# A nanobody against a HicB family antitoxin, one swap at a time

The surface covered by this nanobody lay on a bacterial HicB family antitoxin, part of a type II toxin-antitoxin system. It ran across several strands and onto a helical stretch, with loops at its margins. Aromatic, aliphatic and small polar side chains shared the site with a lysine and a scattering of glutamates.

Target sequence: MKEIDFVLWQEGKYYVAQCLNVEVSSFGETIDEAIKNLREAVELYLEGENIELQKVDRVMLGKESINV

Starting nanobody sequence: EVQLVESGGGLVQPGRSLTLSCAASGFTLEKYLVGWYRQAPGKQRELVAAIFASAILYADSVKGRFTISRDNAKNSIYLQMNSLRPEDTALYYCARIRFLSLYGGEGVWGQGTQVTVSS

Predicted complex (target, then binder):
Amino acid sequence: MKEIDFVLWQEGKYYVAQCLNVEVSSFGETIDEAIKNLREAVELYLEGENIELQKVDRVMLGKESINV
Amino acid sequence: EVQLVESGGGLVQPGRSLTLSCAASGFTLEKYLVGWYRQAPGKQRELVAAIFASAILYADSVKGRFTISRDNAKNSIYLQMNSLRPEDTALYYCARIRFLSLYGGEGVWGQGTQVTVSS
């Protein structure tokens, strides 16, 4: 059993969940649904593959202003 | 080479149906988030439907009328469009996107197929 790290955000009324250990994301109409769908998507992505999950040590979320 | 090619667009009367197809090459479509977007002239491109694994979602404007599906053997997705309305007139794109976005984003995009709903 392996753990994955993820971030989650809203896109309109939907939730988007992005795995940090492989480039896989999923979505749902609720937070729990998005997480469940992400787990399934990661498992499918890794199925039959020799893909290593990238280790993530520290996760921080922030907001920063830019000039554009 | 990774490619998506849409087909099946055309001119149809209101209330009729049309099926769009999107064939993928260079990757296994089942393992990625893919969807349909559309853009009417002078308007912002908008999400129509998305599919990944067992997850499916539709824009409110098409829910109940459009159905997205995937055929893994043909490496293709489809958009069944029923009860078409003039406001469904748009250029329809198939896309493999990194994460769900209402307006699209970074990814692999097809060239689009025109759907025109008119008397």

Residues are numbered sequentially along each chain, without an antibody numbering scheme, and CDR1, CDR2 and CDR3 are the nanobody's variable loops. Every structure, and every gain, loss or tie, was computed rather than measured. Each mutant was made from the best design so far, called the incumbent, and compared with it.

## L33A

For L33A, in CDR1, the predicted affinity showed a decline from the starting design. Alanine removed most of a hydrophobic side chain, but neither nanobody could be placed reliably on the target, so no particular contact could be blamed. The starting design remained the incumbent.

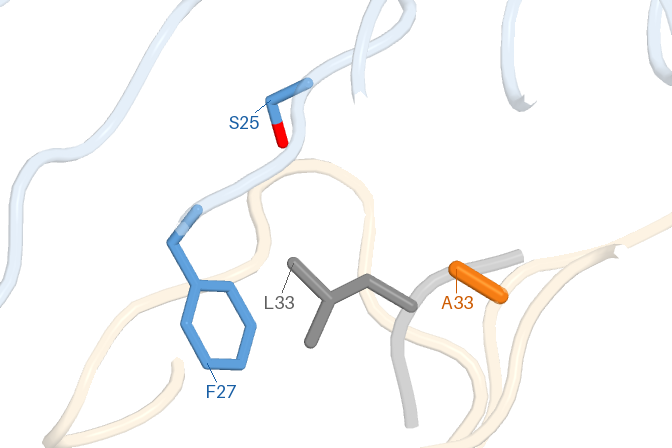
The L33A swap, with the old side chain in gray, the new one in orange, and target residues S25 and F27 in blue. Throughout, dashed lines are the polar contacts of just the one model drawn; a bond that most other predictions lack is treated as absent in the text.

## S54G

According to the model, binding moved downward from the incumbent after S54G. This CDR2 swap removed a hydroxyl group and gave the backbone more freedom. With the binding geometry uncertain both before and after, the cause stayed open, and serine was kept.

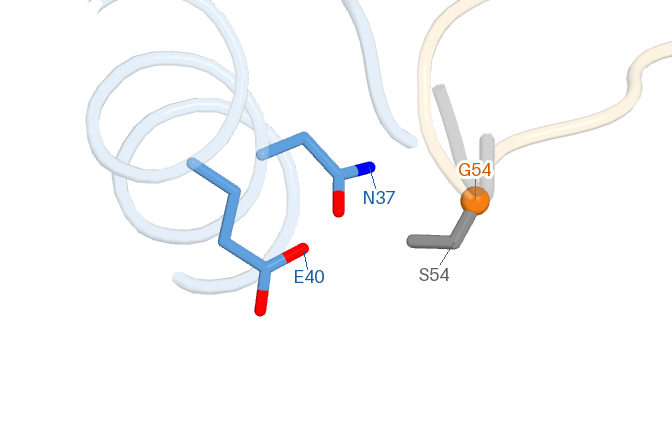
The S54G swap with target residues N37 and E40.

## S101P

The S101P mutant's computed affinity was lower than the incumbent's. Proline restricts the backbone and lacks an amide hydrogen, either of which might have disturbed CDR3, though there was no dependable complex in which to check. The swap was set aside.

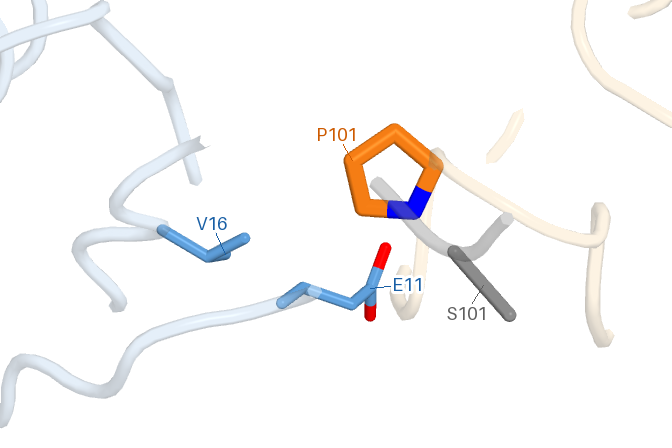
The S101P swap with target residues E11 and V16.

## L57A

The prediction for L57A, in CDR2, was a large improvement over the incumbent. The nanobody now took up a well-defined position on the target, with A57 resting against the strand residues Y14 and F27.

A methyl group apparently fitted against these two target rings, whereas the longer leucine may have held the surfaces apart. That remained an inference, since the leucine's own contacts were unknown. The L57A mutant became the incumbent.

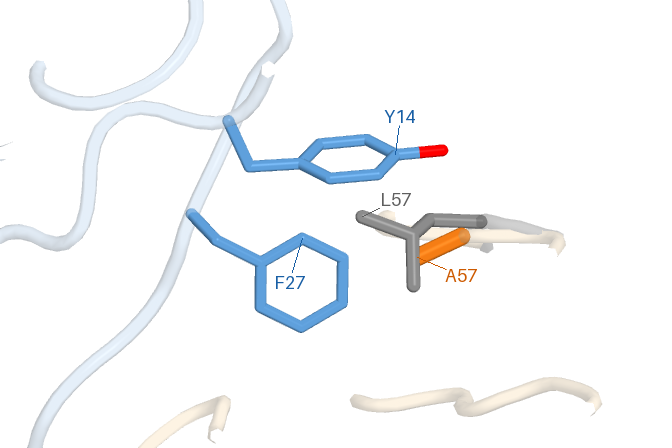
The L57A swap with target residues Y14 and F27.

## S54G again

Modelled binding fell when S54G was made in the new incumbent. Here the serine could be seen forming a hydrogen bond to E40 on the target's helix, while glycine held no lasting contact. The neighbouring binder residue A53 also lost its packing against E40. A hydroxyl is a natural partner for a carboxylate, and this one probably helped hold its stretch of CDR2 against the helix. Serine stayed.

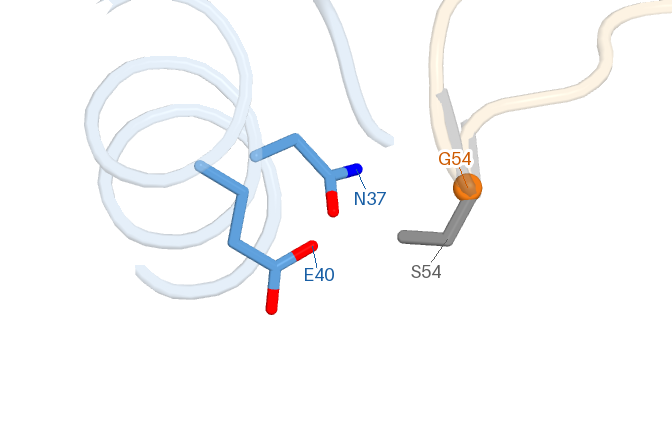
The S54G swap, shown with N37 and E40 of the target.

## A55G

The A55G mutant had a lower predicted affinity than the incumbent. In CDR2, A55 lay against target F27 and N37, spanning a strand and the helix, and glycine only grazed them.

Elsewhere, binder R98 lost a backbone hydrogen bond to target S25, binder E30 came near the like charge of target E47, and binder L100 gained packing on target V16. The missing methyl group was the simplest explanation for the decline, although these shifts may have contributed. Alanine was retained.

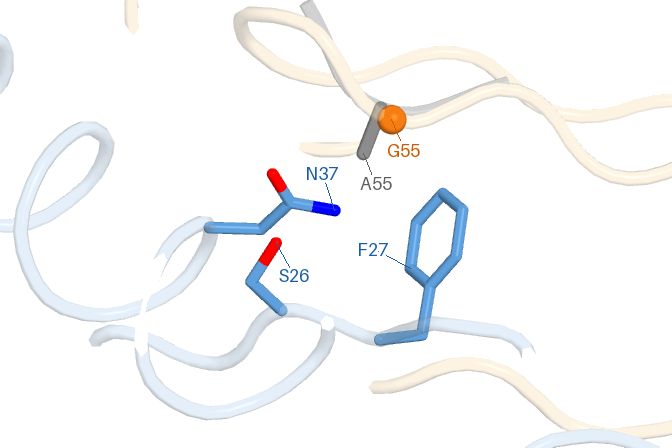
The A55G swap with target residues S26, F27 and N37.

## E30K

For E30K, in CDR1, the computed result was a steep decline from the incumbent. The glutamate had only brushed target L44, yet with lysine the nanobody could no longer be placed with confidence.

So light a contact did not explain so large a loss. Nor did simple charge matching, which might have favored a lysine near the target's acidic loop. The incumbent kept E30.

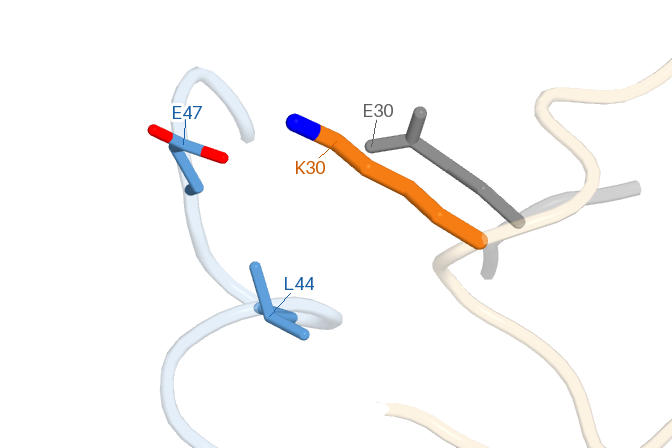
The E30K swap with target residues L44 and E47.

## F99Y

In the model, F99Y moved binding upward relative to the incumbent. Both the old and the new CDR3 ring packed against target W9, and the backbone hydrogen bond from binder R98 to target S25 was lost.

These contacts left the gain unexplained. Tyrosine preserved the aromatic pairing, and its hydroxyl may have suited a partly exposed position. The swap was carried forward, giving an incumbent with L57A and F99Y.

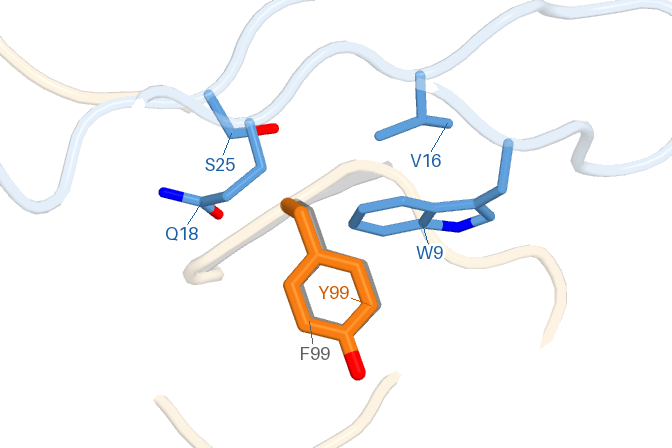
The F99Y swap with target residues W9, V16, Q18 and S25.

## A55G again

Made in this incumbent, the A55G mutant had a far lower expected affinity. As before, alanine's packing against target F27 and N37 dwindled to a glancing touch. This time no contacts changed elsewhere, which strengthened the case for a local cause, either the lost methyl group or glycine's added flexibility. The contacts did not show why the penalty was larger, and A55 stayed.

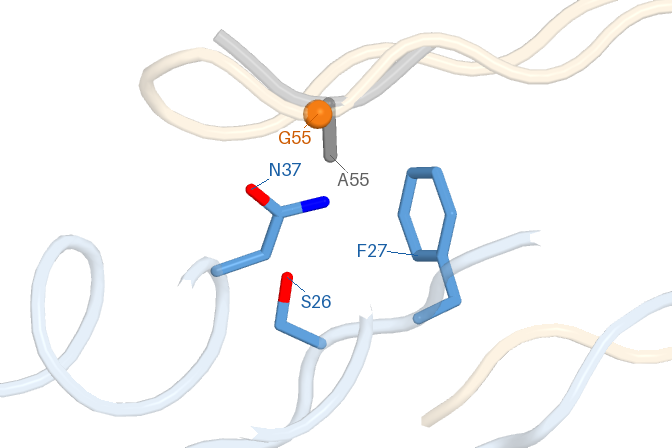
The A55G swap, shown with S26, F27 and N37 of the target.

## K31F

The affinity predicted for K31F, in CDR1, marked a decline from the incumbent. Lysine had donated a hydrogen bond to the backbone of target E47 and formed a salt bridge with target E49. Phenylalanine gave up both and lay against target L44 and G48 instead.

The new nonpolar contact evidently did not repay the loss. A loop offering a carboxylate and backbone oxygen seemed better served by a flexible, positively charged side chain, and lysine was kept.

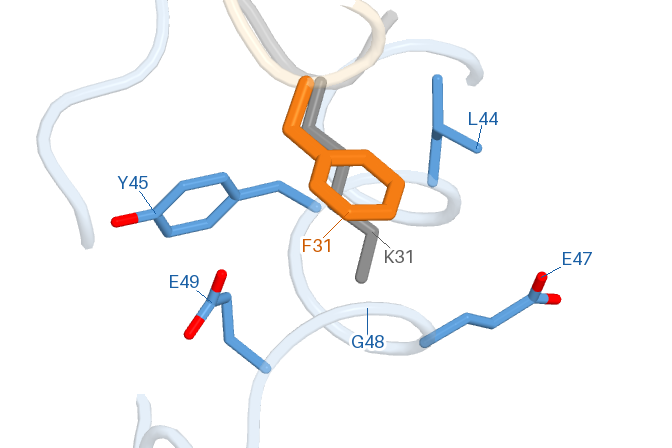
The K31F swap with target residues L44, Y45, E47, G48 and E49.

## L100N

After L100N, modelled binding dropped far below that of the incumbent. This CDR3 leucine had nestled against Y14, V16 and F27, a hydrophobic patch on the target's strands. With asparagine, no trustworthy arrangement of the complex emerged.

Asparagine is not far from leucine in shape, but its amide is costly to withdraw from water without hydrogen-bonding partners. The patch probably offered too little in return, and the swap was dropped.

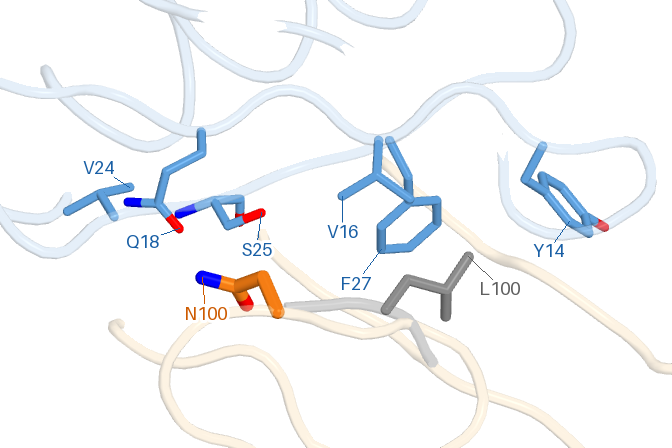
The L100N mutant laid onto the earlier design's pose, with target residues Y14, V16, Q18, V24, S25 and F27.

## L102Y

The L102Y mutant's computed affinity was about the same as the incumbent's. In CDR3, L102 had packed against target E11 and also bonded to it through its own backbone. Tyrosine lost the packing but kept that hydrogen bond. The tie suggested that the main chain mattered more here than the choice between these side chains. The incumbent stood, with leucine in place.

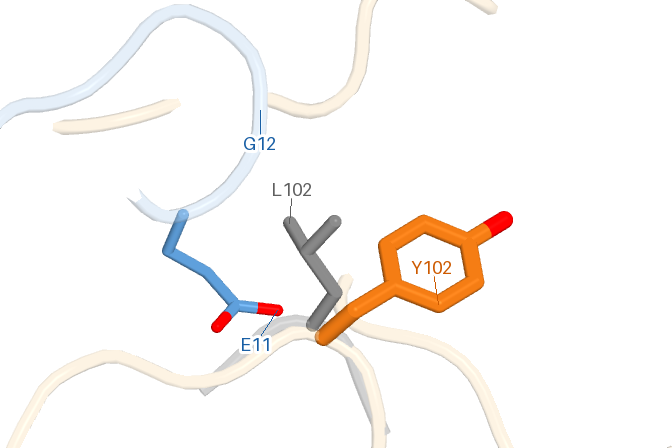
The L102Y swap with target residues E11 and G12.

## F52V

For F52V, in CDR2, the prediction was an improvement over the incumbent. Phenylalanine had contacted target V24, S25 and A41, whereas the smaller valine sat against target S26 and F27. New packing also appeared along the target's helix, where binder E30 met L44, binder K31 met Y45, and binder A53 met A41.

Removing the bulky ring may have let CDR1 and CDR2 settle closer, so that a smaller side chain improved the fit of its neighbours. F52V joined L57A and F99Y in the incumbent.

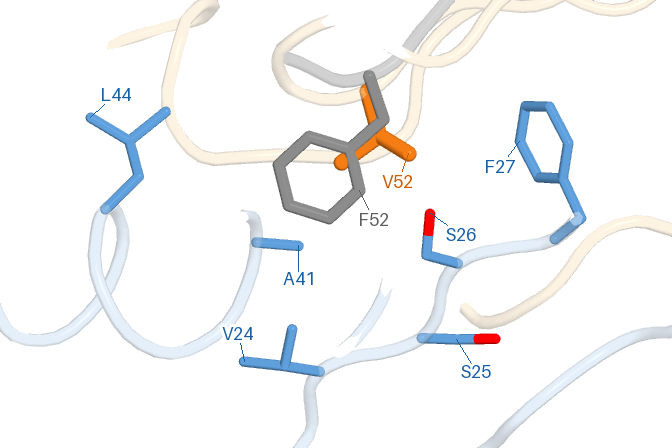
The F52V swap with target residues V24, S25, S26, F27, A41 and L44.

## L100V

According to the model, L100V sent binding sharply downward from the incumbent. Where leucine had reached target Y14, V16 and F27, valine met only F27. Other binder residues picked up contacts without making good the loss: K31 bonded to the backbone of target L44, L33 packed against target S25, and Y99 against target V16.

Taken with L100N, this suggested that the position needed both nonpolar character and reach. Asparagine lacked the first and valine the second. Leucine was retained.

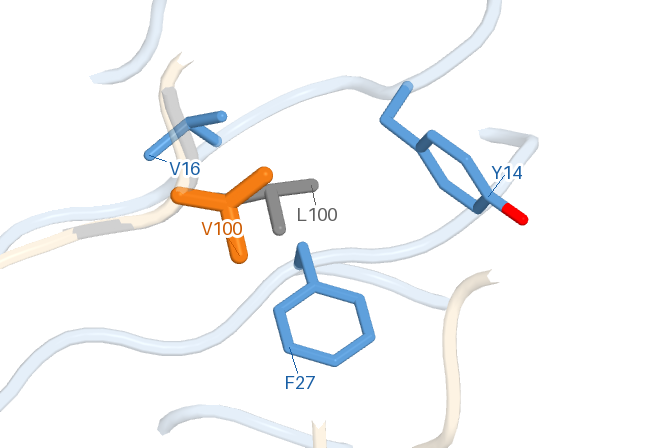
The L100V swap with target residues Y14, V16 and F27.

## Y32H

The Y32H mutant was predicted to bind about as well as the incumbent. The CDR1 tyrosine had leaned on target Y45, which the smaller histidine ring scarcely reached. Since loosening this contact made little difference, it probably contributed little to the interface. With no gain from the swap, Y32 stayed.

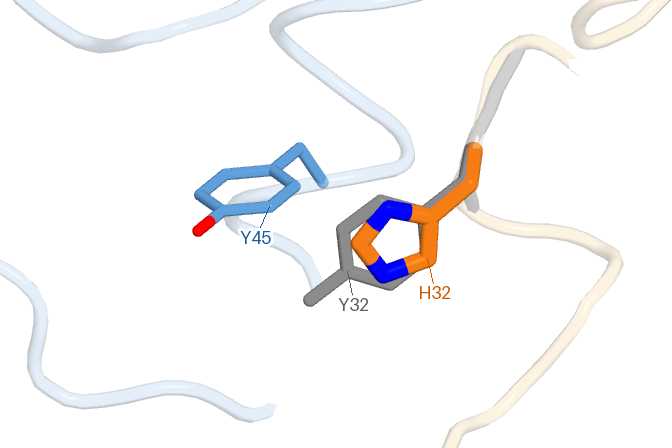
The Y32H swap with target residue Y45.

## A55G revisited

In the incumbent carrying V52, A55G brought a decline in computed affinity. Glycine again barely reached target F27 and N37, against which alanine had packed. The same direction of change in three backgrounds argued that this small side chain was useful in its own right, and it was kept.

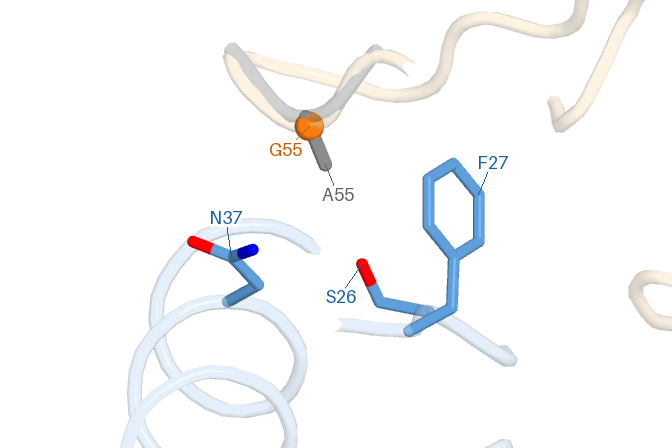
The A55G swap alongside target residues S26, F27 and N37.

## The resulting design

The best design overall carried L57A, F99Y and F52V. Its predicted binding was far better than that of the starting nanobody, and its interface was modelled with moderate confidence.

Final nanobody sequence: EVQLVESGGGLVQPGRSLTLSCAASGFTLEKYLVGWYRQAPGKQRELVAAIVASAIAYADSVKGRFTISRDNAKNSIYLQMNSLRPEDTALYYCARIRYLSLYGGEGVWGQGTQVTVSS

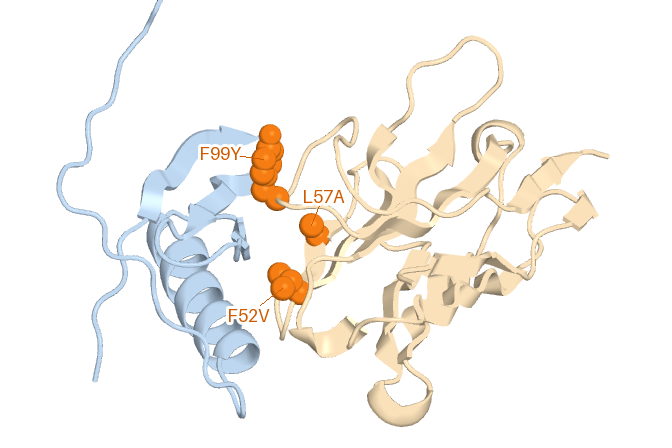
The whole final complex, with the target in pale blue, the binder in pale orange, and the side chains that differ from the start as orange spheres.

## What this target wants from a binder

The predictions favored closely fitted nonpolar side chains over the target's strand patch of Y14, V16 and F27. Binder L100 spanned that patch, and both a shorter and a polar replacement were heavily penalized. In CDR2 the preference was for small residues: valine over phenylalanine at 52, alanine over leucine at 57, and alanine over glycine at 55, where trimming went too far. Against target W9, tyrosine was preferred to phenylalanine at binder position 99.

Around this core, the predictions favored polar partners for the target's acids, with binder S54 bonding to E40 and binder K31 pairing with E49. The final model also held salt bridges from binder R98, D60 and K63 to target E23, K13 and E29, respectively, though no swap tested them. Binder positions 32 and 102 each tolerated the one alternative tried.

The choices to avoid, on these predictions, were bulk at binder positions 52 and 57, glycine at 54 or 55, phenylalanine at 31, and any loss of reach or hydrophobicity at 100. E30K, L33A and S101P were also disfavored, for reasons the contacts did not reveal.